User: The surface to be covered is a mostly helical face of HisF, the cyclase subunit of imidazole glycerol phosphate synthase, here from Blochmanniella pennsylvanica. It mixes greasy side chains with charged ones, and a few loops border it.
Target, HisF: MLAKRIIPCLDVGNNKVIKGIQFKDHKIVGDILELANRYAKSGADELVFYDITASPNDQVVNKRWISQIAKVINIPFCVAGGINTLKQAKQILASGADKISINSPALINPMLIQELADHLGTQCVVVSIDTWHNPQKKIYQVKCYTGDSTRAKITTWQTLDWVKKVQEYGAGEIVLNMMNQDGMKNGYDLDQLRNIRKHCQVPLIASGGAGTYQHFLEAFRDADVDGALAASVFHNQIIDIHKLKQFLNKEGIKIRLC
Starting binder, a nanobody: QVQLQESGGGLVQAGGSLRLSCAASGSTSSIDIMGWYRQAPGKEREFVAAIRSDGRTFYADSVKGRFTISRDNAKNTVYLQMNSLKPEDTAVYYCAVGLRRRRGGLYWGQGTQVTVSS

A model of the two together, with the target as the first chain:
């Protein structure tokens, strides 16, 4: 009976949203507060903020913009990027975020998932998984450090094995970022999503590949995901969230129309 | 419940070596991952190394190549061989154990002091 979620993702640097850019070539999309408010008013169910400038040594800057966002919007939001310790996660939640998301830190130290789940509750712990279909081996592999082209690499984890393990360690939600489809706007990997769905007992969020209303419909109807995360289709105004939700509702998807 | 007993800490000269041990007792059949954290005075506790029951190992970048984690599944004991020690390795080292099942995070030992003098 849970409504499906539409989740814009905003890349954040220097308290501003940085749309679809590499670290070296920053472009300012807009004020983070204005864009967050606009997406909330357009009917977004959650927001994800990925701090592309975060590091272990830059914790103070992250907390300020979080509290400002918490005062402006009334929908849940998740903070991702640079969360390596329980202390960092606690500071982010204390600043007003509803959830935190980790990716490479969990691959480096899986005990971090257990530590976070124990202290924060499983519902606050999102694990993001960068999955890559290896065309030679015909298997799905987990990548790490994909936000840094100098460090990006394929791990020894197969995606399904890692999905199972993070749930065992206490992840409350999984974001599956489909690397082969990301940015292509040709739709999601529905075969992978259906297979992962069978072994995922927590909310499953599809990411990478959305380009049209139909792509969102396919993820919800055909793969039974709980949410869909996208960035550029919303930032570039290719897809209006309110109209997307009206379309999905007309097609029979249980979705919140506010 | 799981109880943890650390040993092997002490004082050592820079460049030296120490081996830490941590034995788990009690309800140990569900242990999946064992590892070490450390905490220096005035700093937050940080991850050092971990090893799963299947032998897969994980290391913090600051210790990779110098520290080696291993375990004896029959004895439910994890070891941390610390070589090429530096003064910045000075900390209280804590054993941590995670269970295969969800619910309940990590079990922690009492800690053992490692001091590396220059």
């Amino acid at each position: 009976m849970l409504a499906k979620r539409i989740i814009p993702c905003l890349d954040v640097g220097n308290n501003k949203v940085i749309k679809g850019i590499q670290f070296k070539d920053h472009k300012i999309v807009g004020d983070i507060l204005e864009l967050a408010n606009r997406y909330a008013k357009s009917g977004a169910d959650e927001l994800v903020f990925y701090d592309i400038t975060a590091s272990p040594n830059d914790q103070v800057v992250n907390k300020r913009w979080i509290s400002q966002i918490a005062k402006v919007i009334n929908i849940p939001f998740c903070v991702a990027g640079g969360i390596n310790t329980l202390k960092q996660a606690k500071q982010i939640l204390a600043s007003g975020a509803d959830k935190i998301s980790i990716n490479s830190p969990a691959l480096i130290n899986p005990m971090l998932i257990q530590e976070l789940a124990d202290h924060l509750g499983t519902q606050c712990v999102v694990v993001s998984i960068d999955t890559w279909h290896n065309p030679q081996k015909k298997i799905y592999q987990v990548k790490c450090y994909t936000g840094d082209s100098t460090r990006a690499k394929i791990t020894t984890w197969q995606t399904l094995d890692w999905v199972k393990k993070v749930q065992e360690y206490g992840a409350g939600e999984i974001v599956l970022n489909m690397m082969n489809q990301d940015g292509m706007k040709n739709g999601y990997d529905l075969d992978q999503l259906r297979n992962i769905r069978k072994h995922c007992q927590v909310p499953l969020i599809a990411s990478g590949g959305a380009g049209t209303y139909q792509h969102f419909l396919e993820a919800f109807r055909d793969a039974d995901v709980d949410g869909a995360l996208a960035a550029s289709v919303f930032h570039n105004q290719i897809i209006d969230i309110h109209k997307l939700k009206q379309f999905l509702n007309k097609e029979g998807i249980k979705i919140r129309l506010c | 419940q799981v109880q943890l007993q650390e040993s092997g800490g002490g004082l050592v000269q820079a460049g030296g070596s120490l081996r830490l041990s941590c034995a788990a007792s009690g309800s140990t059949s569900s242990i999946d991952i064992m590892g070490w954290y450390r905490q220096a005075p005035g700093k937050e506790r940080e991850f050092v190394a971990a090893i799963r029951s299947d032998g897969r190992t994980f290391y913090a970048d600051s210790v990779k190549g110098r520290f080696t984690i291993s375990r004896d599944n029959a004895k439910n004991t994890v070891y941390l061989q610390m070589n090429s020690l530096k003064p910045e390795d000075t900390a209280v080292y804590y054993c941590a154990v995670g269970l295969r099942r969800r619910r309940g995070g990590l079990y922690w030992g009492q800690g053992t002091q490692v001091t590396v003098s220059s």
What does the binder touch there, and how are changes to it judged?

Advisor: The centre is hydrophobic: the target's P110 and M111, met by the binder's I33 in CDR1, A50 and F58 in CDR2 and L106 in CDR3. To one side lies a charged patch, K165 and E168 with Y169 beside them, where the binder's D32 sits. Q114 and D118 lie under CDR3, W157 near CDR2, and N109 and K87 near the framework. Numbering simply runs along each chain. Structures and outcomes alike are computed, not measured: each effect comes from comparing how a structure prediction model rates the interfaces. Whether any of these designs really binds is unknown. Each round alters the incumbent, the best design so far.

User: Start with CDR3. Good or bad for binding: G105L?

Advisor: Bad, and by a wide margin in the prediction, so the incumbent stays. G105 only grazes the target's Q114 and D118. With leucine there, the model no longer settles on a confident placement for the binder. A likely reason is size: glycine has no side chain, and leucine brings a bulky one to a close-fitting spot.

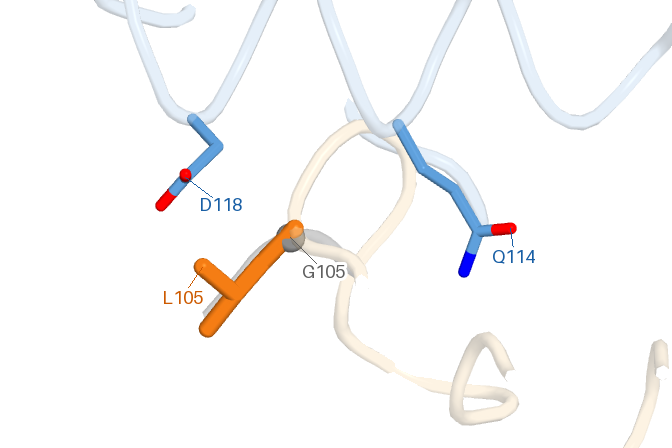
Close-up of G105L laid onto the earlier design's pose, with the old side chain gray, the new one orange and the target's Q114 and D118 blue. Only one of the repeated predictions is pictured each time, with dashes for its possible hydrogen bonds; the description keeps to bonds found in a majority of the models.

User: Over to CDR1. How's binding affected by D32W?

Advisor: Negatively, and strongly so, according to the model; the change is dropped. D32 forms a salt bridge with the target's K165 and a hydrogen bond to Y169, though it also sits near the like-charged E168. Tryptophan leaves the model without a trustworthy pose. It carries no negative charge to answer K165, which probably costs more than its large aromatic ring can return.

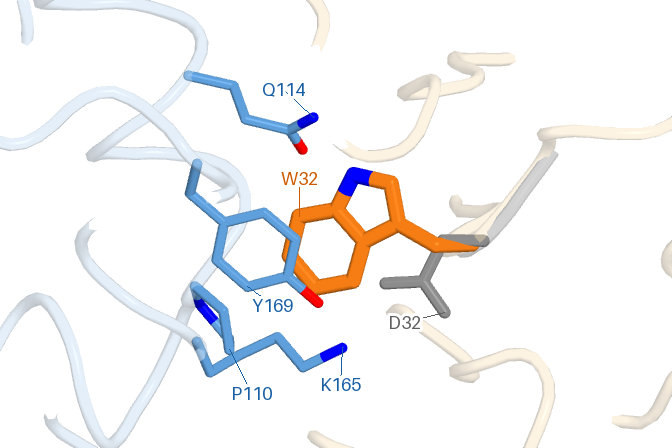
Close-up of D32W laid onto the earlier design's pose, with the target's P110, Q114, K165 and Y169.

User: Statement: R102M, in CDR3, would impair recognition of the target. True?

Advisor: True, recognition would be impaired, and the predicted loss is large. The incumbent is unchanged. R102 has only slight contact with the target, brushing T122, Q167, E168, Y169 and G170. With methionine the predicted placement becomes unreliable. Such weak contacts don't account for so big a drop, so the cause stays open.

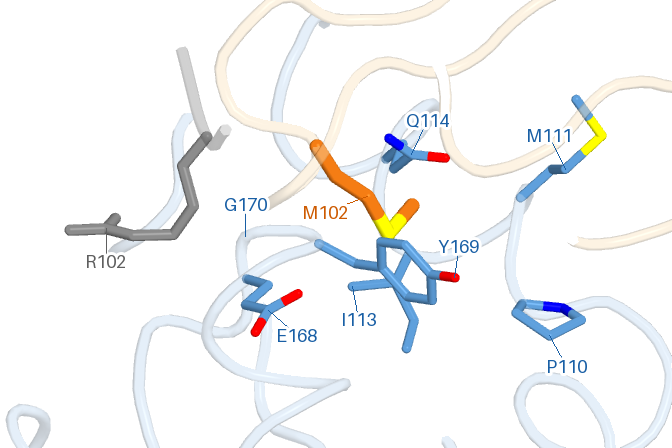
Close-up of R102M laid onto the earlier design's pose, with target residues including M111, Q114, E168 and Y169.

User: Characterise the effect of I33D, in CDR1, on binding to the target.

Advisor: Unfavourable: binding suffers badly in the prediction, and isoleucine is kept. I33 rests against the target's P110 and M111, at the hydrophobic centre of the interface. Once aspartate replaces it, the model can't place the binder with confidence. The inference is simple: a charged side chain is a poor partner for proline and methionine, which offer it nothing to pair with.

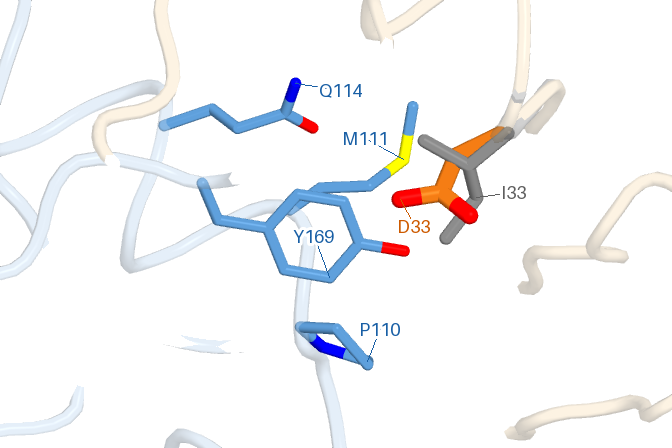
Close-up of I33D laid onto the earlier design's pose, with the target's P110, M111, Q114 and Y169.

User: Good or bad for binding: L99R, in CDR3?

Advisor: Bad, again heavily so by the model's reckoning, and the incumbent holds. L99 makes a hydrogen bond to the target's Q114, but through its backbone, which arginine also has. The variant nevertheless yields no dependable pose. Since the leucine side chain has no listed contact of its own, the contacts don't explain the result.

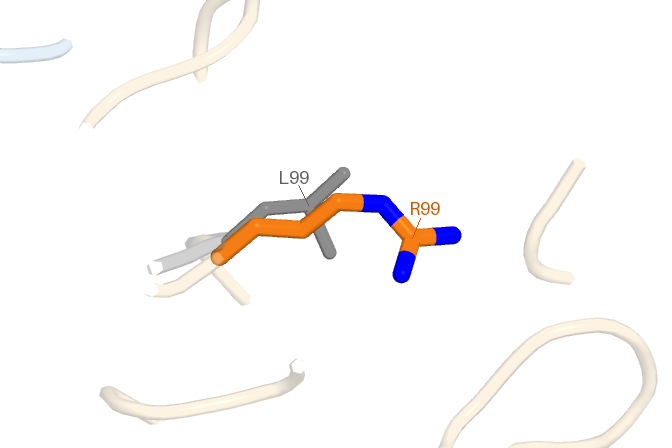
Close-up of L99R laid onto the earlier design's pose, where no target residue is close enough to be drawn.

User: How's binding affected by G35A, at the end of CDR1?

Advisor: Negatively, with a large predicted loss, so glycine remains. G35 makes only marginal contact with the target's M111. Alanine adds a single methyl group, yet the model loses its confident placement. That suggests there is little spare room at this position, though the sparse contacts can't prove it.

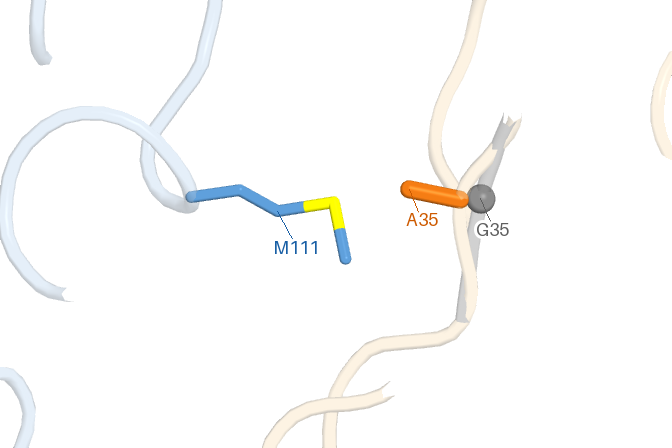
Close-up of G35A laid onto the earlier design's pose, with the target's M111.

User: Now CDR2. Statement: R56P would impair recognition of the target. True?

Advisor: Not true; recognition would improve, by a clear margin in the prediction. The proline is carried forward in a new incumbent. R56 lies against the target's W157, whereas P56 has no lasting contact with the target at all. Elsewhere, L106 now also reaches E115. The arginine's contact was evidently dispensable in the model, but one extra contact at L106 is thin evidence for why the change helps.

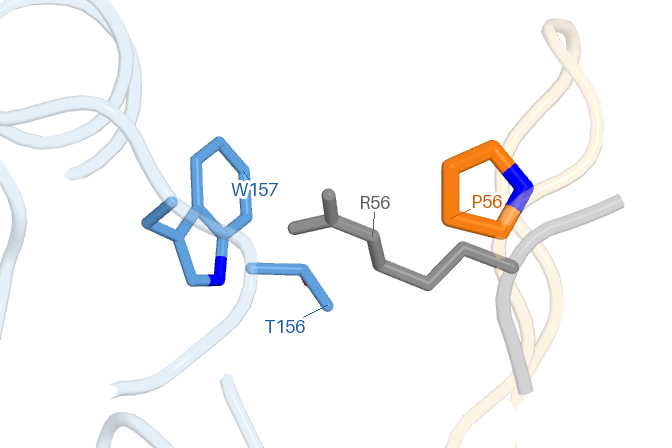
Close-up of R56P, with the target's T156 and W157.

User: Characterise the effect of L106F, in CDR3, on binding to the target.

Advisor: Favourable: binding improves plainly, as predicted, and F106 joins the incumbent. L106 packs against the target's M111, Q114 and E115, and its backbone hydrogen-bonds to D118. F106 keeps those three packing contacts and adds packing on D118, while the backbone bond is no longer seen. The larger aromatic side chain probably covers more of this surface, enough to offset the lost bond.

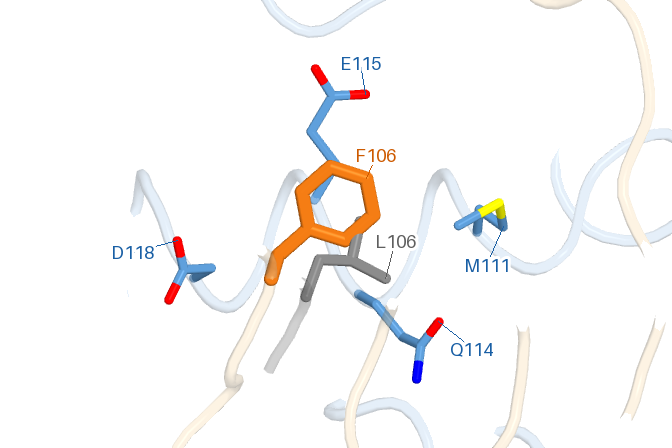
Close-up of L106F, with the target's M111, Q114, E115 and D118.

User: Good or bad for binding: G98D, at the start of CDR3?

Advisor: Bad, with a steep predicted fall, and the change is not kept. G98 passes close to the target's M111 and Q114 without much contact. Aspartate there leaves no pose the model trusts. It adds both bulk and a negative charge beside a hydrophobic methionine, and either could be the trouble.

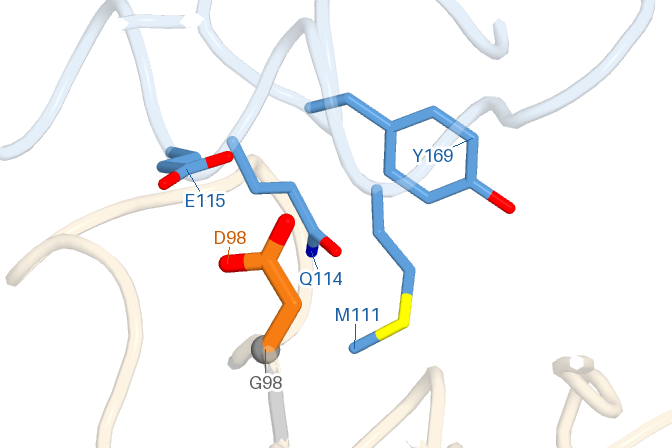
Close-up of G98D laid onto the earlier design's pose, with the target's M111, Q114, E115 and Y169.

User: How's binding affected by R52M, in CDR2?

Advisor: Positively, and the predicted gain is large; M52 goes into a new incumbent. R52 packs on the target's W157 but sits close to K165, which has the same positive charge. M52 packs on P110, W157, K165 and Y169. Alongside this, D32 now packs on Y169, and R100 forms a salt bridge with E168. The likely reason is that an uncharged, flexible, greasy side chain suits this mixed patch and removes the clash of like charges.

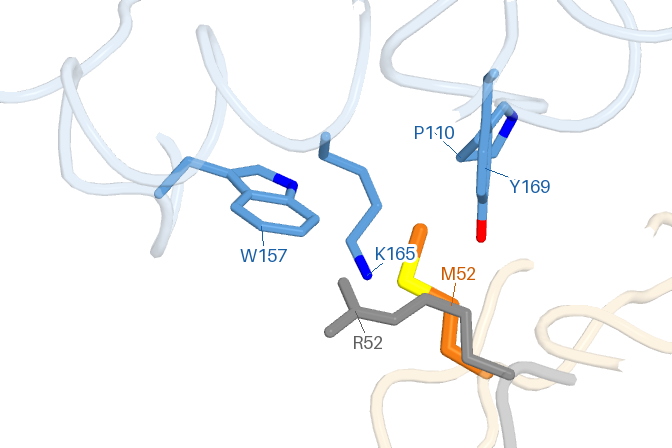
Close-up of R52M, with the target's P110, W157, K165 and Y169.

User: Back to CDR1. Statement: D32Y would impair recognition of the target. True?

Advisor: True, recognition would be impaired, and severely in the model. D32 stays in the incumbent. The aspartate holds its salt bridge with K165 and its hydrogen bond to Y169. Y32 still touches the same patch, with hydrogen bonds to K165 and E168 and packing on both and on Y169. D54 even picks up a salt bridge with K165, and the backbone of G105 a hydrogen bond to Q114. Still the prediction falls, so tyrosine's contacts seem a poor substitute for a negative charge at this exact position, as with D32W.

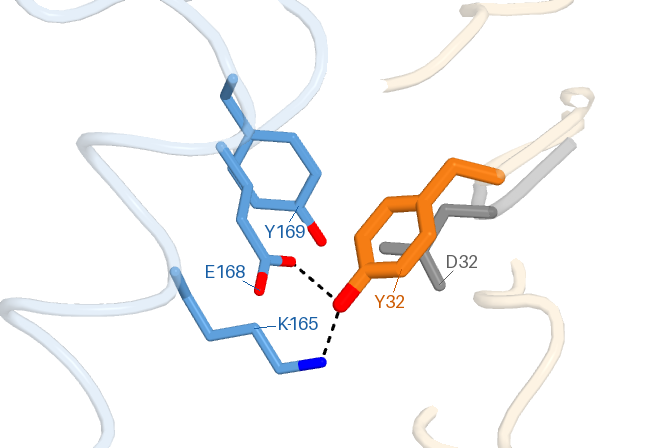
Close-up of D32Y, with the target's K165, E168 and Y169.

User: Characterise the effect of F106L, which restores the original leucine in CDR3, on binding to the target.

Advisor: Neutral: binding is essentially unaltered in the prediction, and the incumbent keeps F106. L106 still packs on the target's M111, Q114 and E115 but gives up D118, and the salt bridge between R100 and E168 disappears. Those losses barely register. With M52 and P56 in place, either hydrophobic side chain appears to serve, so phenylalanine's earlier advantage seems to depend on the rest of the design.

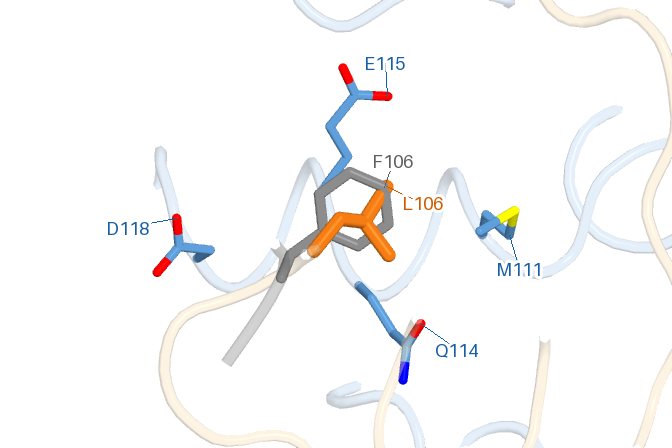
Close-up of F106L, with the target's M111, Q114, E115 and D118.

User: Good or bad for binding: I33Y, in CDR1?

Advisor: Bad, and markedly so in the prediction; isoleucine stays. In the incumbent, I33 packs on the target's P110, M111 and Y169. Tyrosine leaves the model with no firm placement. It is aromatic, but also larger and more polar than isoleucine, so it probably fits this hydrophobic spot less well. I33D failed here too, with a charge instead of extra size.

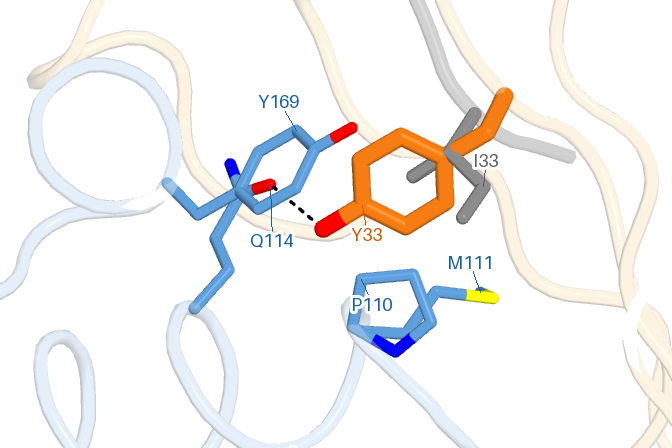
Close-up of I33Y, with the target's P110, M111, Q114 and Y169.

User: How's binding affected by R102V, in CDR3?

Advisor: It isn't, really: the predicted change is negligible, and the incumbent stands. R102 has only fleeting contact with T122, Q167, G170, A171, Q201 and V202 of the target, and V102 has none that lasts. Its neighbour R101 gains a backbone-to-backbone hydrogen bond with E168. So the arginine's charge seems unnecessary here. Why R102M fell so far in the earlier incumbent remains unexplained.

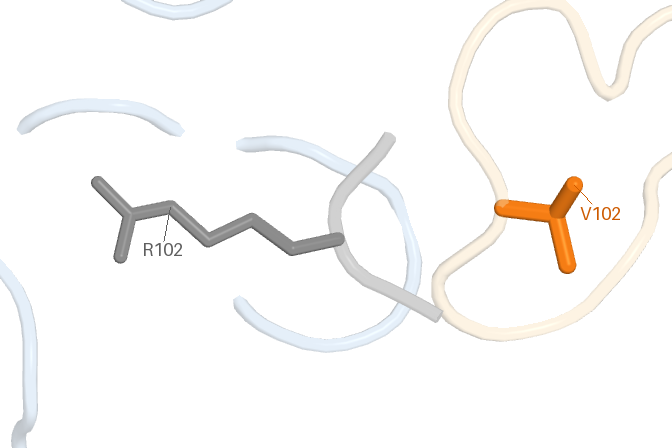
Close-up of R102V, the old binder laid onto the new pose, with no target residue close enough to be drawn.

User: Statement: G35V, in CDR1, would impair recognition of the target. True?

Advisor: True, recognition would be impaired, with a large predicted drop, and G35 is retained. The glycine lightly touches the target's M111; valine costs the model its confident pose. Valine is bulkier than alanine, which also failed here, so lack of room remains the simplest inference.

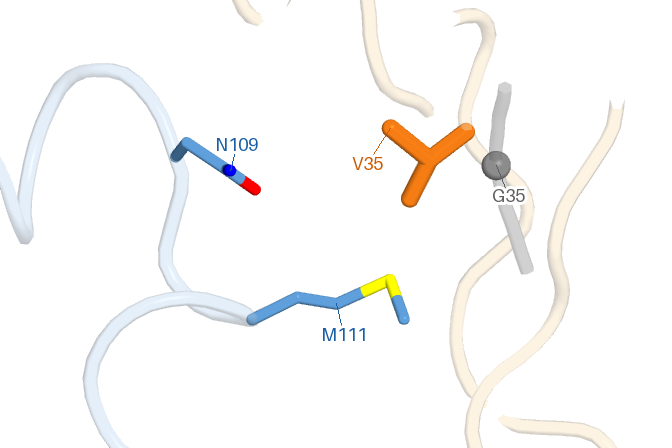
Close-up of G35V, with the target's N109 and M111.

User: Which design stands at the end, then?

Advisor: The one reached with R52M, which carries R56P/L106F/R52M relative to the start. It is predicted to be far better than the starting binder, and its modelled interface is confident.
Final binder: QVQLQESGGGLVQAGGSLRLSCAASGSTSSIDIMGWYRQAPGKEREFVAAIMSDGPTFYADSVKGRFTISRDNAKNTVYLQMNSLKPEDTAVYYCAVGLRRRRGGFYWGQGTQVTVSS

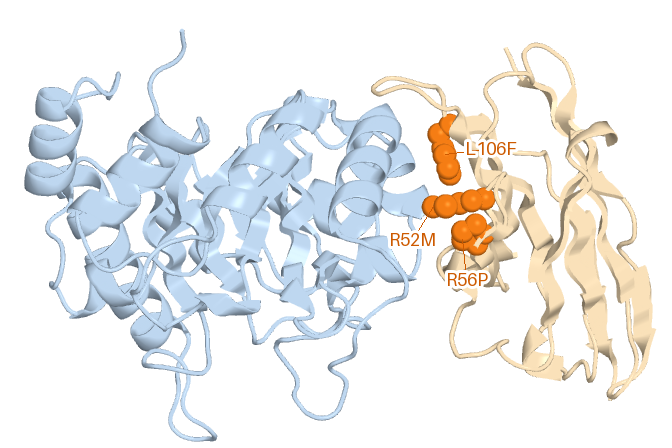
The whole final complex, target pale blue and binder pale orange, with the side chains that differ from the start as orange spheres.

User: What does this target want from a binder?

Advisor: The predictions favor a greasy centre with a well-placed negative charge beside it. Against the target's P110 and M111, position 33 calls for a compact hydrophobic side chain; aspartate and tyrosine both fail. Position 32 should keep its aspartate, facing K165, since neither tryptophan nor tyrosine replaces it.

At position 52, methionine spans P110, W157, K165 and Y169, and is much preferred to an arginine crowding K165. Position 106 needs a hydrophobic side chain over M111, Q114 and E115: phenylalanine beat leucine at first, then merely matched it. Proline at 56 helps without touching the target steadily, so its benefit is less well understood.

Avoid bulk at G35, where two substitutions failed, and be wary of it at G98 and G105, each tested only once. L99 is best left alone, although its contacts don't say why. Position 102 gives a mixed message, with valine harmless and methionine harmful in different incumbents. Y37, E44, F47, A50, F58 and R100 also meet the target in the final model, but no change was tried at any of them, so their importance is still a guess.